Tuning a minibinder against a Knoellia DUF6318 protein

The starting design is an 82-residue minibinder, an N-terminal loop followed by two helices, and the prediction finds no definite place for it on its target, a DUF6318 domain-containing protein from Knoellia. Every structure and binding outcome here is computed, and none has been measured.

The target sequence, which may be one domain of the protein, is: MRVPDAAKAHTEAGAIEFAKFVVNQADLAYVNVDDSVIKTLSGPSCEGCDVTIKGVADQKAAGERQVAPSLTILATNVLPSQNPDAYDVQVQVRSEKVDIVDTKGKTVNSTQAGKGVYRVATRWDGKQWTVADMGVE

The binder starts as: QRFFRLFDEDDFTPEDYLKMFKRMYRIFMKKVRELLDPAKSKEPKQREEIIKKIVDLVEAFAKSARKFLEQFLKSLEKEKKQ

In silico complex, binder last:
Amino acid sequence: MRVPDAAKAHTEAGAIEFAKFVVNQADLAYVNVDDSVIKTLSGPSCEGCDVTIKGVADQKAAGERQVAPSLTILATNVLPSQNPDAYDVQVQVRSEKVDIVDTKGKTVNSTQAGKGVYRVATRWDGKQWTVADMGVE
Amino acid sequence: QRFFRLFDEDDFTPEDYLKMFKRMYRIFMKKVRELLDPAKSKEPKQREEIIKKIVDLVEAFAKSARKFLEQFLKSLEKEKKQ
């Protein structure tokens, strides 16, 4: 796992790039059946991170995986903030219908096609951005 | 199940953008109310800092609102052409 250089900047633009990275990594966690990146990026009380972690654990226990990324980021918007260490970023996404397969490679479910908005609460901990919370609006 | 609400259409509609704006406004007002907590404004200098934070927050809200308005207006143009 490697956070993009653009997402490391202690700026509003850096927070936006970090939020986009987080959304993509949450999608990839289901593809890879691996919660480690989300765990690493998570702040101490990130309920939305915990939802992803549980979802990946459930998928792993069922022997299932998402075969490819489902999300395309369409746009972002930053919610009002007077604190340079705290930006809540709305990430507008499109989801494709992507197969979820079992251990034998048979399709047993799929993601749903559609559009949505993630909110990623980014917080600077003194050294890097972390995910204070995330969720769907 | 997954993290997002799904819409039937490919593009965000004008109503979708209005819903996003309403949520942004609610979050903005929550932040304002938190800054105005009476327990935090005991000293004159603390009040001045709170006022400055609110002014900065209002400016940030205006910037974000402009971006939402631009998206909303673009979505209206697409809807008219459909």

Each round makes one or more replacements in the best design so far, called the reference, and is judged against it.

Round 1 changes F to T at position 7, in the binder's loop, which has no reliable contacts yet. The variant is predicted to bind better and becomes the reference. T7 only grazes target K115, so the gain may owe more to removing a bulky ring than to that contact.

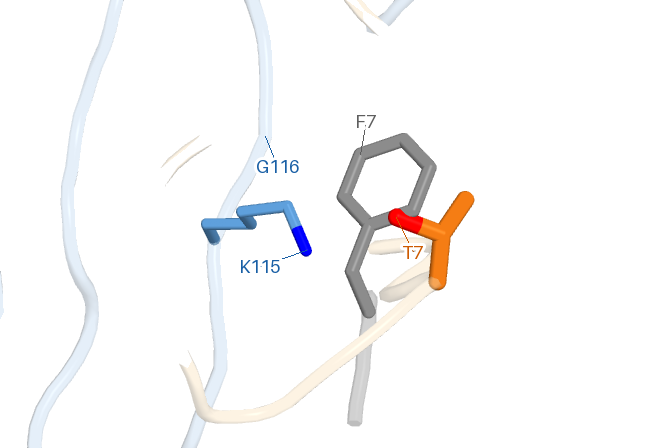
F to T at position 7, with the old side chain in gray, the new one in orange, and target K115 and G116 in blue. Only one of the repeated predictions is pictured each time, with dashes for its possible hydrogen bonds; only those that persist from model to model count as bonds in the text.

Round 2 tries Y to L at position 17 and L to V at position 57. Y17, on the first helix, hydrogen-bonds to target Q92, while L57, on the second, rests against target P80 and S81. The pair is predicted to bind far worse and is dropped. No clear pose remains, perhaps because leucine cannot make the hydrogen bond and valine has less reach.

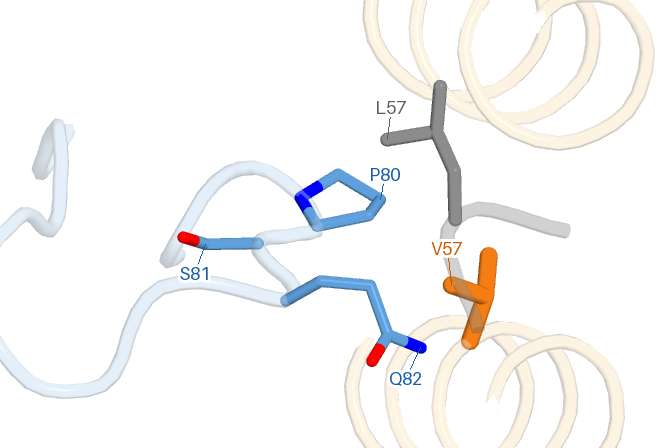
L to V at position 57, beside target P80, S81 and Q82.

Round 3 combines F to L at position 4, T to L at position 7 and A to Q at position 60. F4 lies against target V93, S95, G116 and Y118, T7 brushes target K115, and A60 meets target P80. The calculation disfavors the set, so the reference stands. The binder's placement becomes uncertain, and no single replacement can be blamed.

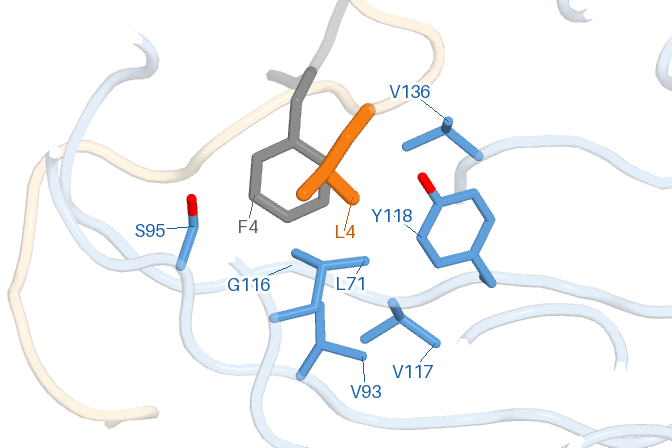
F to L at position 4, among target residues including V93, S95, G116 and Y118.

Round 4 makes K to V at position 67 and Q to K at position 71. Both old residues hydrogen-bond to the backbone of target T76, and Q71 also bonds to target N77 and Q92. This is expected to hurt and is not kept. The pose is no longer defined, possibly because those bonds held the second helix against the target strand.

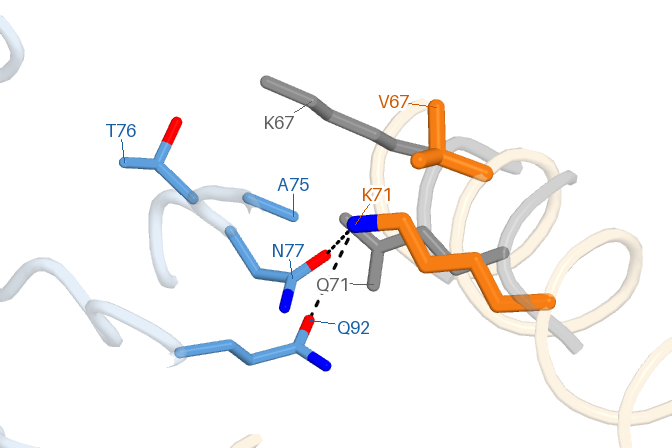
Q to K at position 71 and K to V at position 67, near target T76, N77 and Q92.

Round 5 brings E to G at position 9 and A to R at position 60. E9 has no lasting partner, and A60 touches target P80. Predicted to bind more tightly, this design takes over as reference. R60 hydrogen-bonds to the backbone of target S81 and lies along Q82, while G9 skims target G114 and K115. Binder K53 and D56 gain hydrogen bonds to target Q82, and binder D8 to target K115, though L57 leaves the target's P80 and S81. Arginine's reach and glycine's flexibility could both contribute.

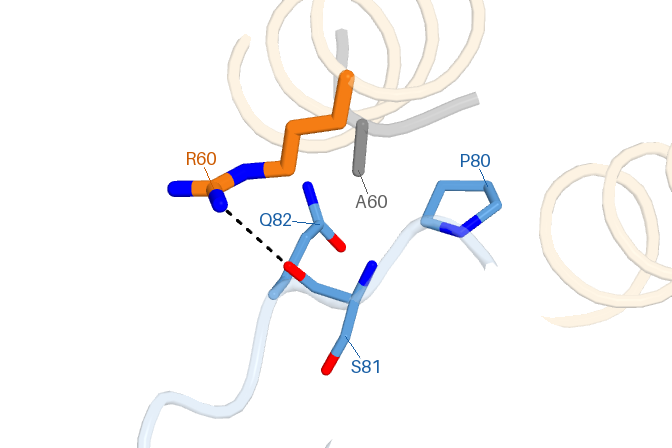
A to R at position 60, with target P80, S81 and Q82.

Round 6 tests F to Y at position 12 and K to I at position 63. F12 nestles among target L74, Q92 and K115 to V117, and K63 forms a salt bridge with target E12. The variant is strongly disfavored by the calculation and discarded. It has no dependable pose. The added hydroxyl may fit poorly in a snug site, and isoleucine cannot pair with a charge.

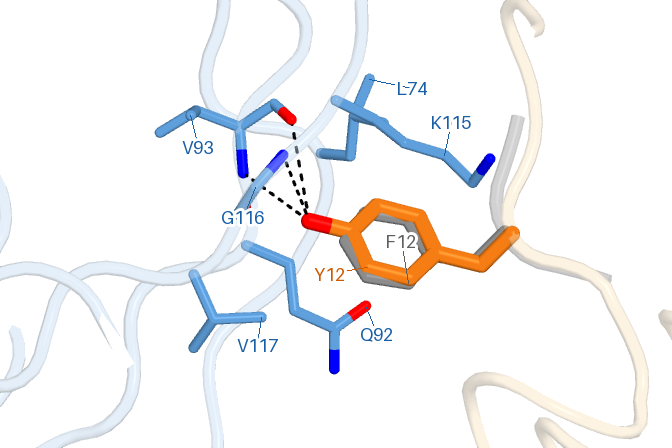
F to Y at position 12, with target residues including L74, Q92 and V117.

Round 7 changes F to I at position 3, where the ring contacts target L71, Y118 and V136. Predicted binding is essentially unchanged, and the reference stays. Isoleucine touches the same residues, suggesting that this patch does not need an aromatic ring.

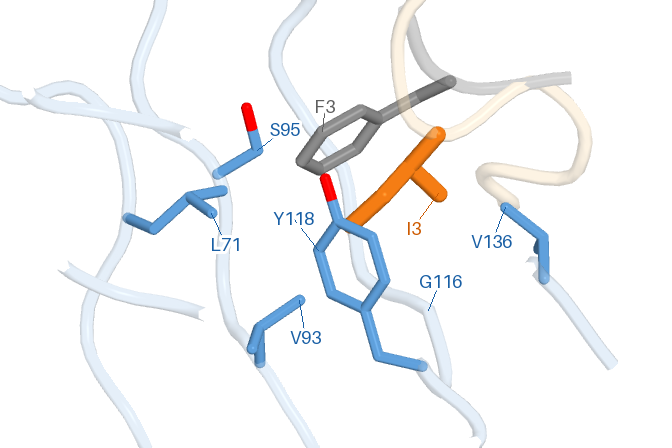
F to I at position 3, near target L71, Y118 and V136.

Round 8 pairs F to L at position 3, on that same patch, with K to V at position 67, where lysine now just brushes target N77. Together they are predicted to boost binding, and both carry forward. L3 settles against target G48, V51, Y118, M134 and G135, and its backbone hydrogen-bonds to Y118. V67 meets target N77, which loses its bond to binder Q71, and binder R5 reaches target V136. Leucine's shape may seat the loop better, though the two effects cannot be separated.

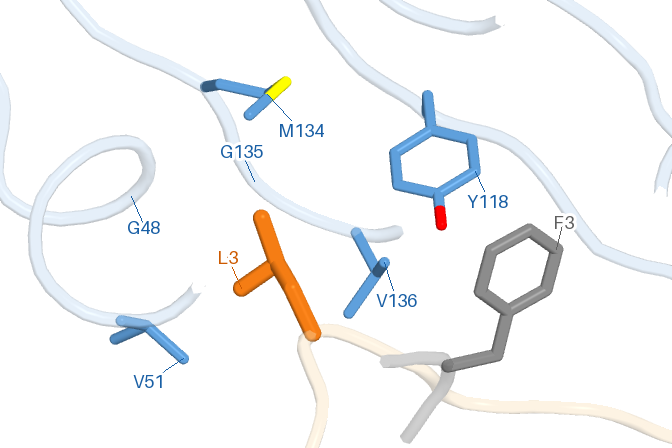
F to L at position 3, with the old binder laid onto the new pose, near target G48, V51, Y118 and M134.

Round 9 tries F to I at position 12 and L to F at position 35. F12 still occupies its site by target L74 and V117, while L35 scarcely reaches target Q82. The design is predicted to bind much more weakly and is set aside. Its placement is unresolved, as in round 6, hinting that position 12 needs phenylalanine, although neither round changes it alone.

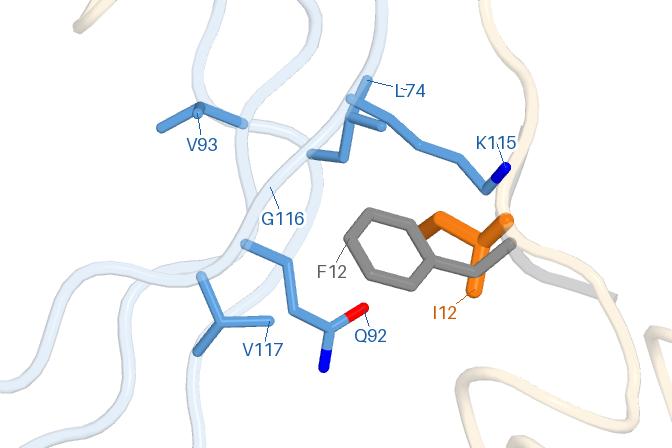
F to I at position 12, with the variant laid onto the earlier design's pose, near target L74, Q92 and V117.

Round 10 makes M to T at position 24, which leans on target L79 and P80. The replacement is expected to hurt, so methionine stays. T24 keeps both partners and some contacts form elsewhere, but binder M20 loses target V117 and binder D56 loses target Q82. A short, branched side chain may shift how the helices sit.

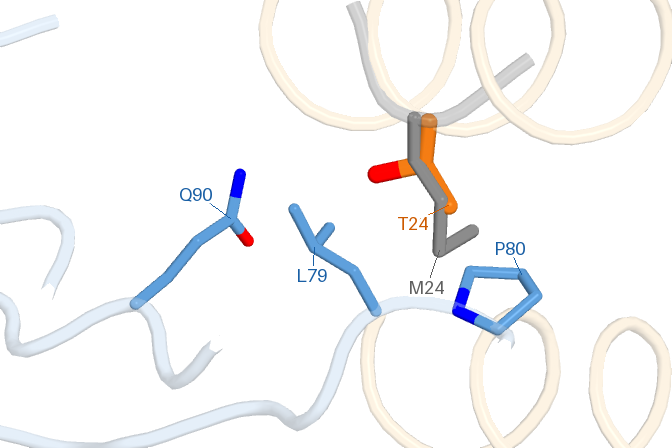
M to T at position 24, beside target L79, P80 and Q90.

Round 11 changes K to R at position 63, which has no persistent contact in the current reference. This variant is predicted to bind worse and is dropped. Both R63 and binder R60 form salt bridges with target E12, so the contacts do not explain the result.

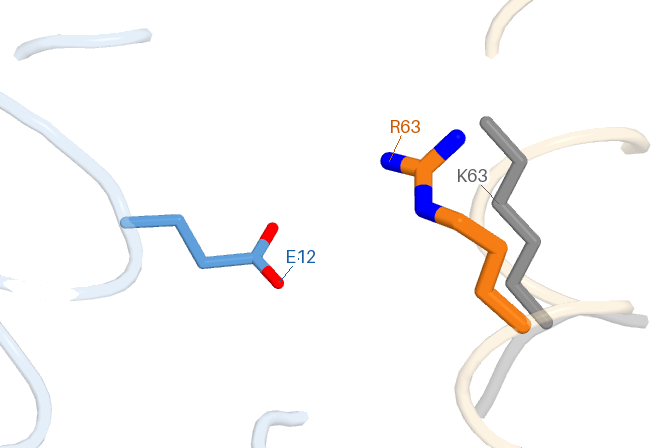
K to R at position 63, with target E12.

Round 12 combines R to E at position 2 with V to T at position 67. R2 lies on target Y30 and hydrogen-bonds to target Q59 and Q66, and V67 contacts target N77. The pair is predicted to diminish binding sharply, and neither is kept. T67 retains its partner, but E2 only skims target Y30 and V51, and binder L3 slips off target G48. Losing arginine's long, hydrogen-donating side chain seems the likelier cause.

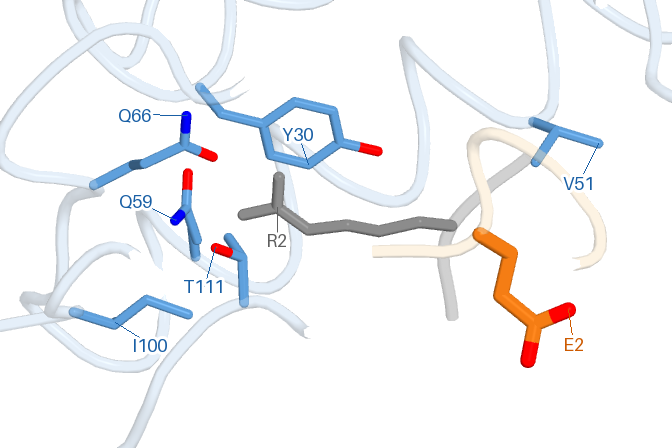
R to E at position 2, near target Y30, V51, Q59 and Q66.

Round 13 tests R to L at position 5, which rests on target V136. The calculation heavily disfavors it, and R5 remains. L5 turns to target G114 and K115, binder L6 loses target Q112, and the hydrogen bonds from L3 to target Y118 and from Y17 to target Q92 disappear. Leucine may pull the loop out of position by finding a different partner.

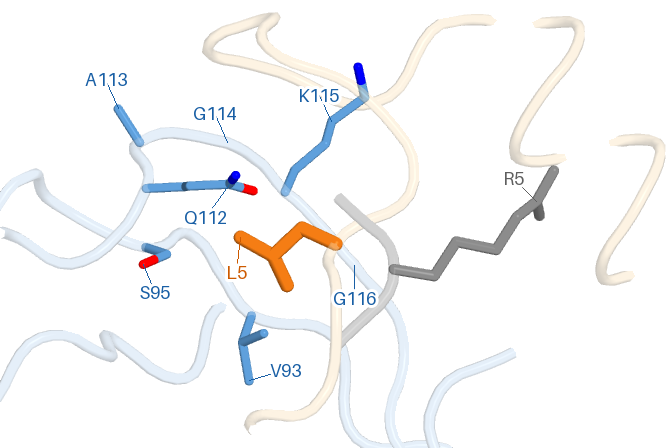
R to L at position 5, with target residues including Q112, G114 and K115.

Round 14 makes Y to T at position 17 and R to Q at position 60. Y17 bonds to target Q92, and R60 spans target P80 to Q82. Predicted binding is far worse, leaving the reference in place. T17 makes no lasting contact, Q60 keeps only target P80, and hydrogen bonds to target R94 and Q82 vanish elsewhere. Both new side chains may simply be too short.

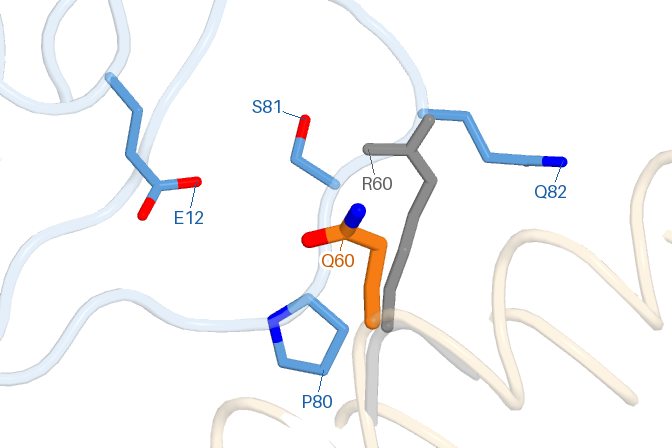
R to Q at position 60, beside target E12, P80, S81 and Q82.

Round 15 brings L to Q at position 6 and T to Y at position 7. L6 sits among target S95, Q112, G114 and K115, and T7 hydrogen-bonds to that lysine. The combination is expected to hurt badly and is rejected. Y7 keeps the backbone pairing with target K115 and reaches target E137, but Q6 makes only glancing contact and L3 loses its bond to target Y118. Polar glutamine may be a poor substitute for a packed leucine.

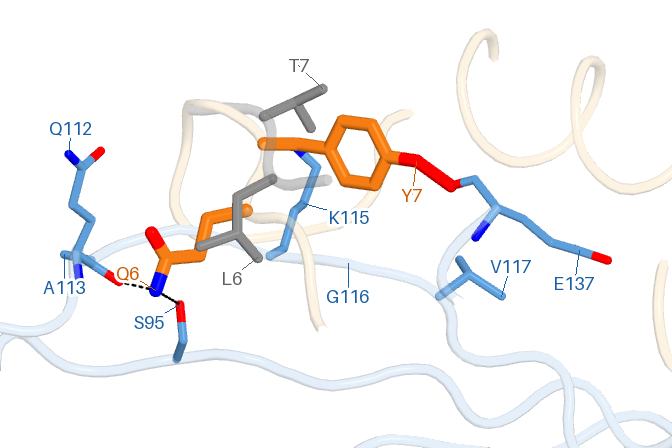
L to Q at position 6 and T to Y at position 7, near target S95, Q112, K115 and E137.

Round 16 tries F to L at position 4, F to Y at position 28 and E to K at position 34. F4 touches target L71 and Y118, while the other two have no regular target partner. The trio is favored by the calculation and enters the reference. L4 keeps target Y118, binder L3 adds target V136, and Y28 and K34 stay off the interface. A smaller residue at position 4 may give L3 room, but it is never tested alone and was also in round 3's disfavored set.

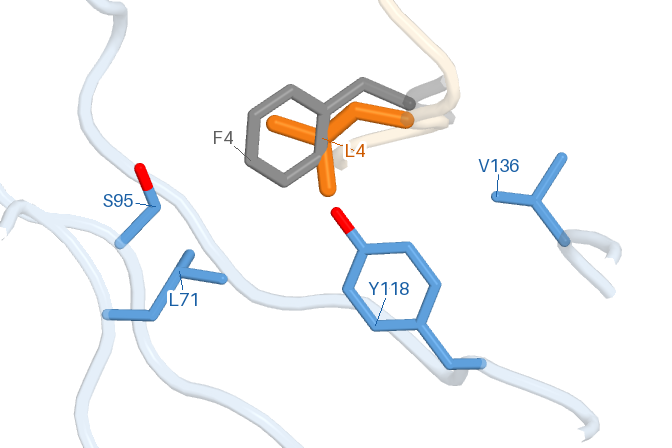
F to L at position 4, with target L71, S95, Y118 and V136.

Round 17 combines L to Q at position 6, D to E at position 16 and R to N at position 23. L6 sits as before, while D16 and R23 form salt bridges with target K115 and E137 respectively. The variant is predicted to bind far more weakly and is dropped. E16 keeps its bridge, N23 cannot, Q6 packs loosely, and L3 loses target G48, M134 and its bond to Y118. The echo of round 15 points to position 6, though the lost bridge may matter too.

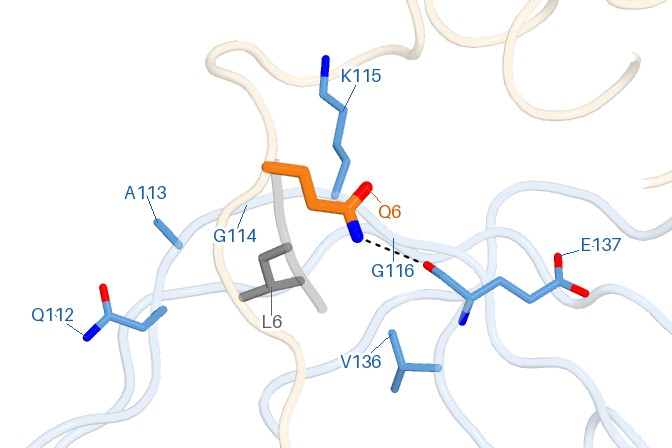
L to Q at position 6, near target Q112, K115, V136 and E137.

Round 18 changes F to M at position 68, which lies against target N77. The replacement is expected to help and is kept. M68 holds the same partner while binder V67 lets go of it. Flexible methionine may fit this polar surface more easily, but the contacts offer no clear explanation.

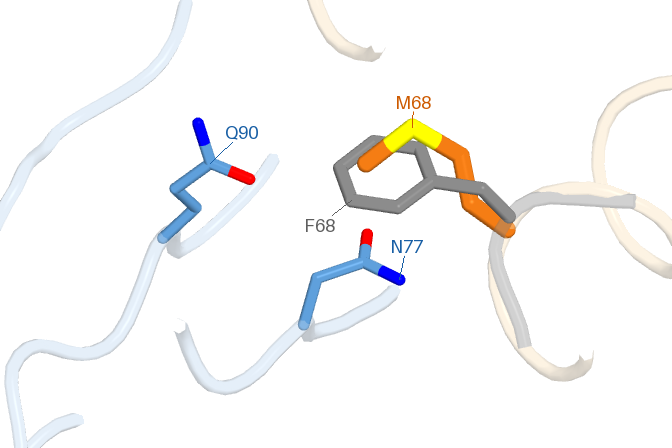
F to M at position 68, beside target N77 and Q90.

The round 18 design is the best overall, with a confidently modelled interface, and is predicted to bind far better than the start. It carries L3, L4, T7, G9, Y28, K34, R60, V67 and M68.

Its sequence is: QRLLRLTDGDDFTPEDYLKMFKRMYRIYMKKVRKLLDPAKSKEPKQREEIIKKIVDLVERFAKSARVMLEQFLKSLEKEKKQ

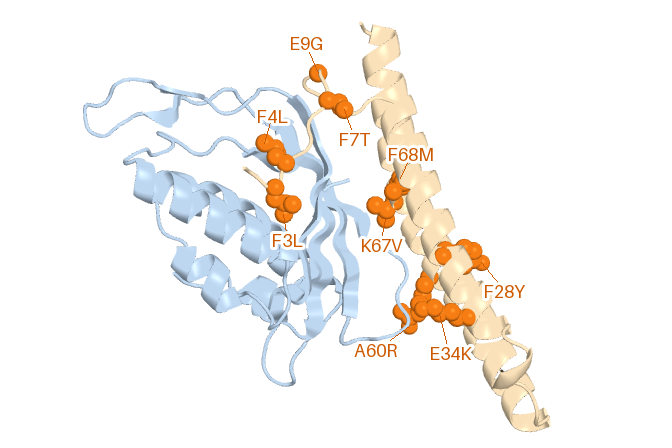
The final complex, with the target in pale blue, the binder in pale orange and the side chains that differ from the start as orange spheres.

Against this target, the predictions favor a binder whose N-terminal loop follows the target's strands closely. That means arginine at position 2 for target Y30, Q59 and Q66, leucines at 3 and 4 around target Y118, arginine at 5, and leucine at 6 and threonine at 7 beside target K115. Phenylalanine at 12 fills the site by target L74 and V117.

On the helices, they favor tyrosine at 17 and glutamine at 71 as hydrogen-bond partners for target Q92, methionines at 24 and 68 against target L79 and N77, and a long arginine at 60 for target S81 and Q82. The best model also pairs binder D16 and R23 with the opposite charges of target K115 and E137. Several of these preferences rest on grouped replacements.

The predictions argue against altering binder F12, shortening side chains that reach hydrogen-bond partners, or putting glutamine at position 6. They also argue against disturbing the loop: every variant that loses the backbone bond from binder L3 to target Y118 is predicted to bind far worse, even when it gains contacts elsewhere.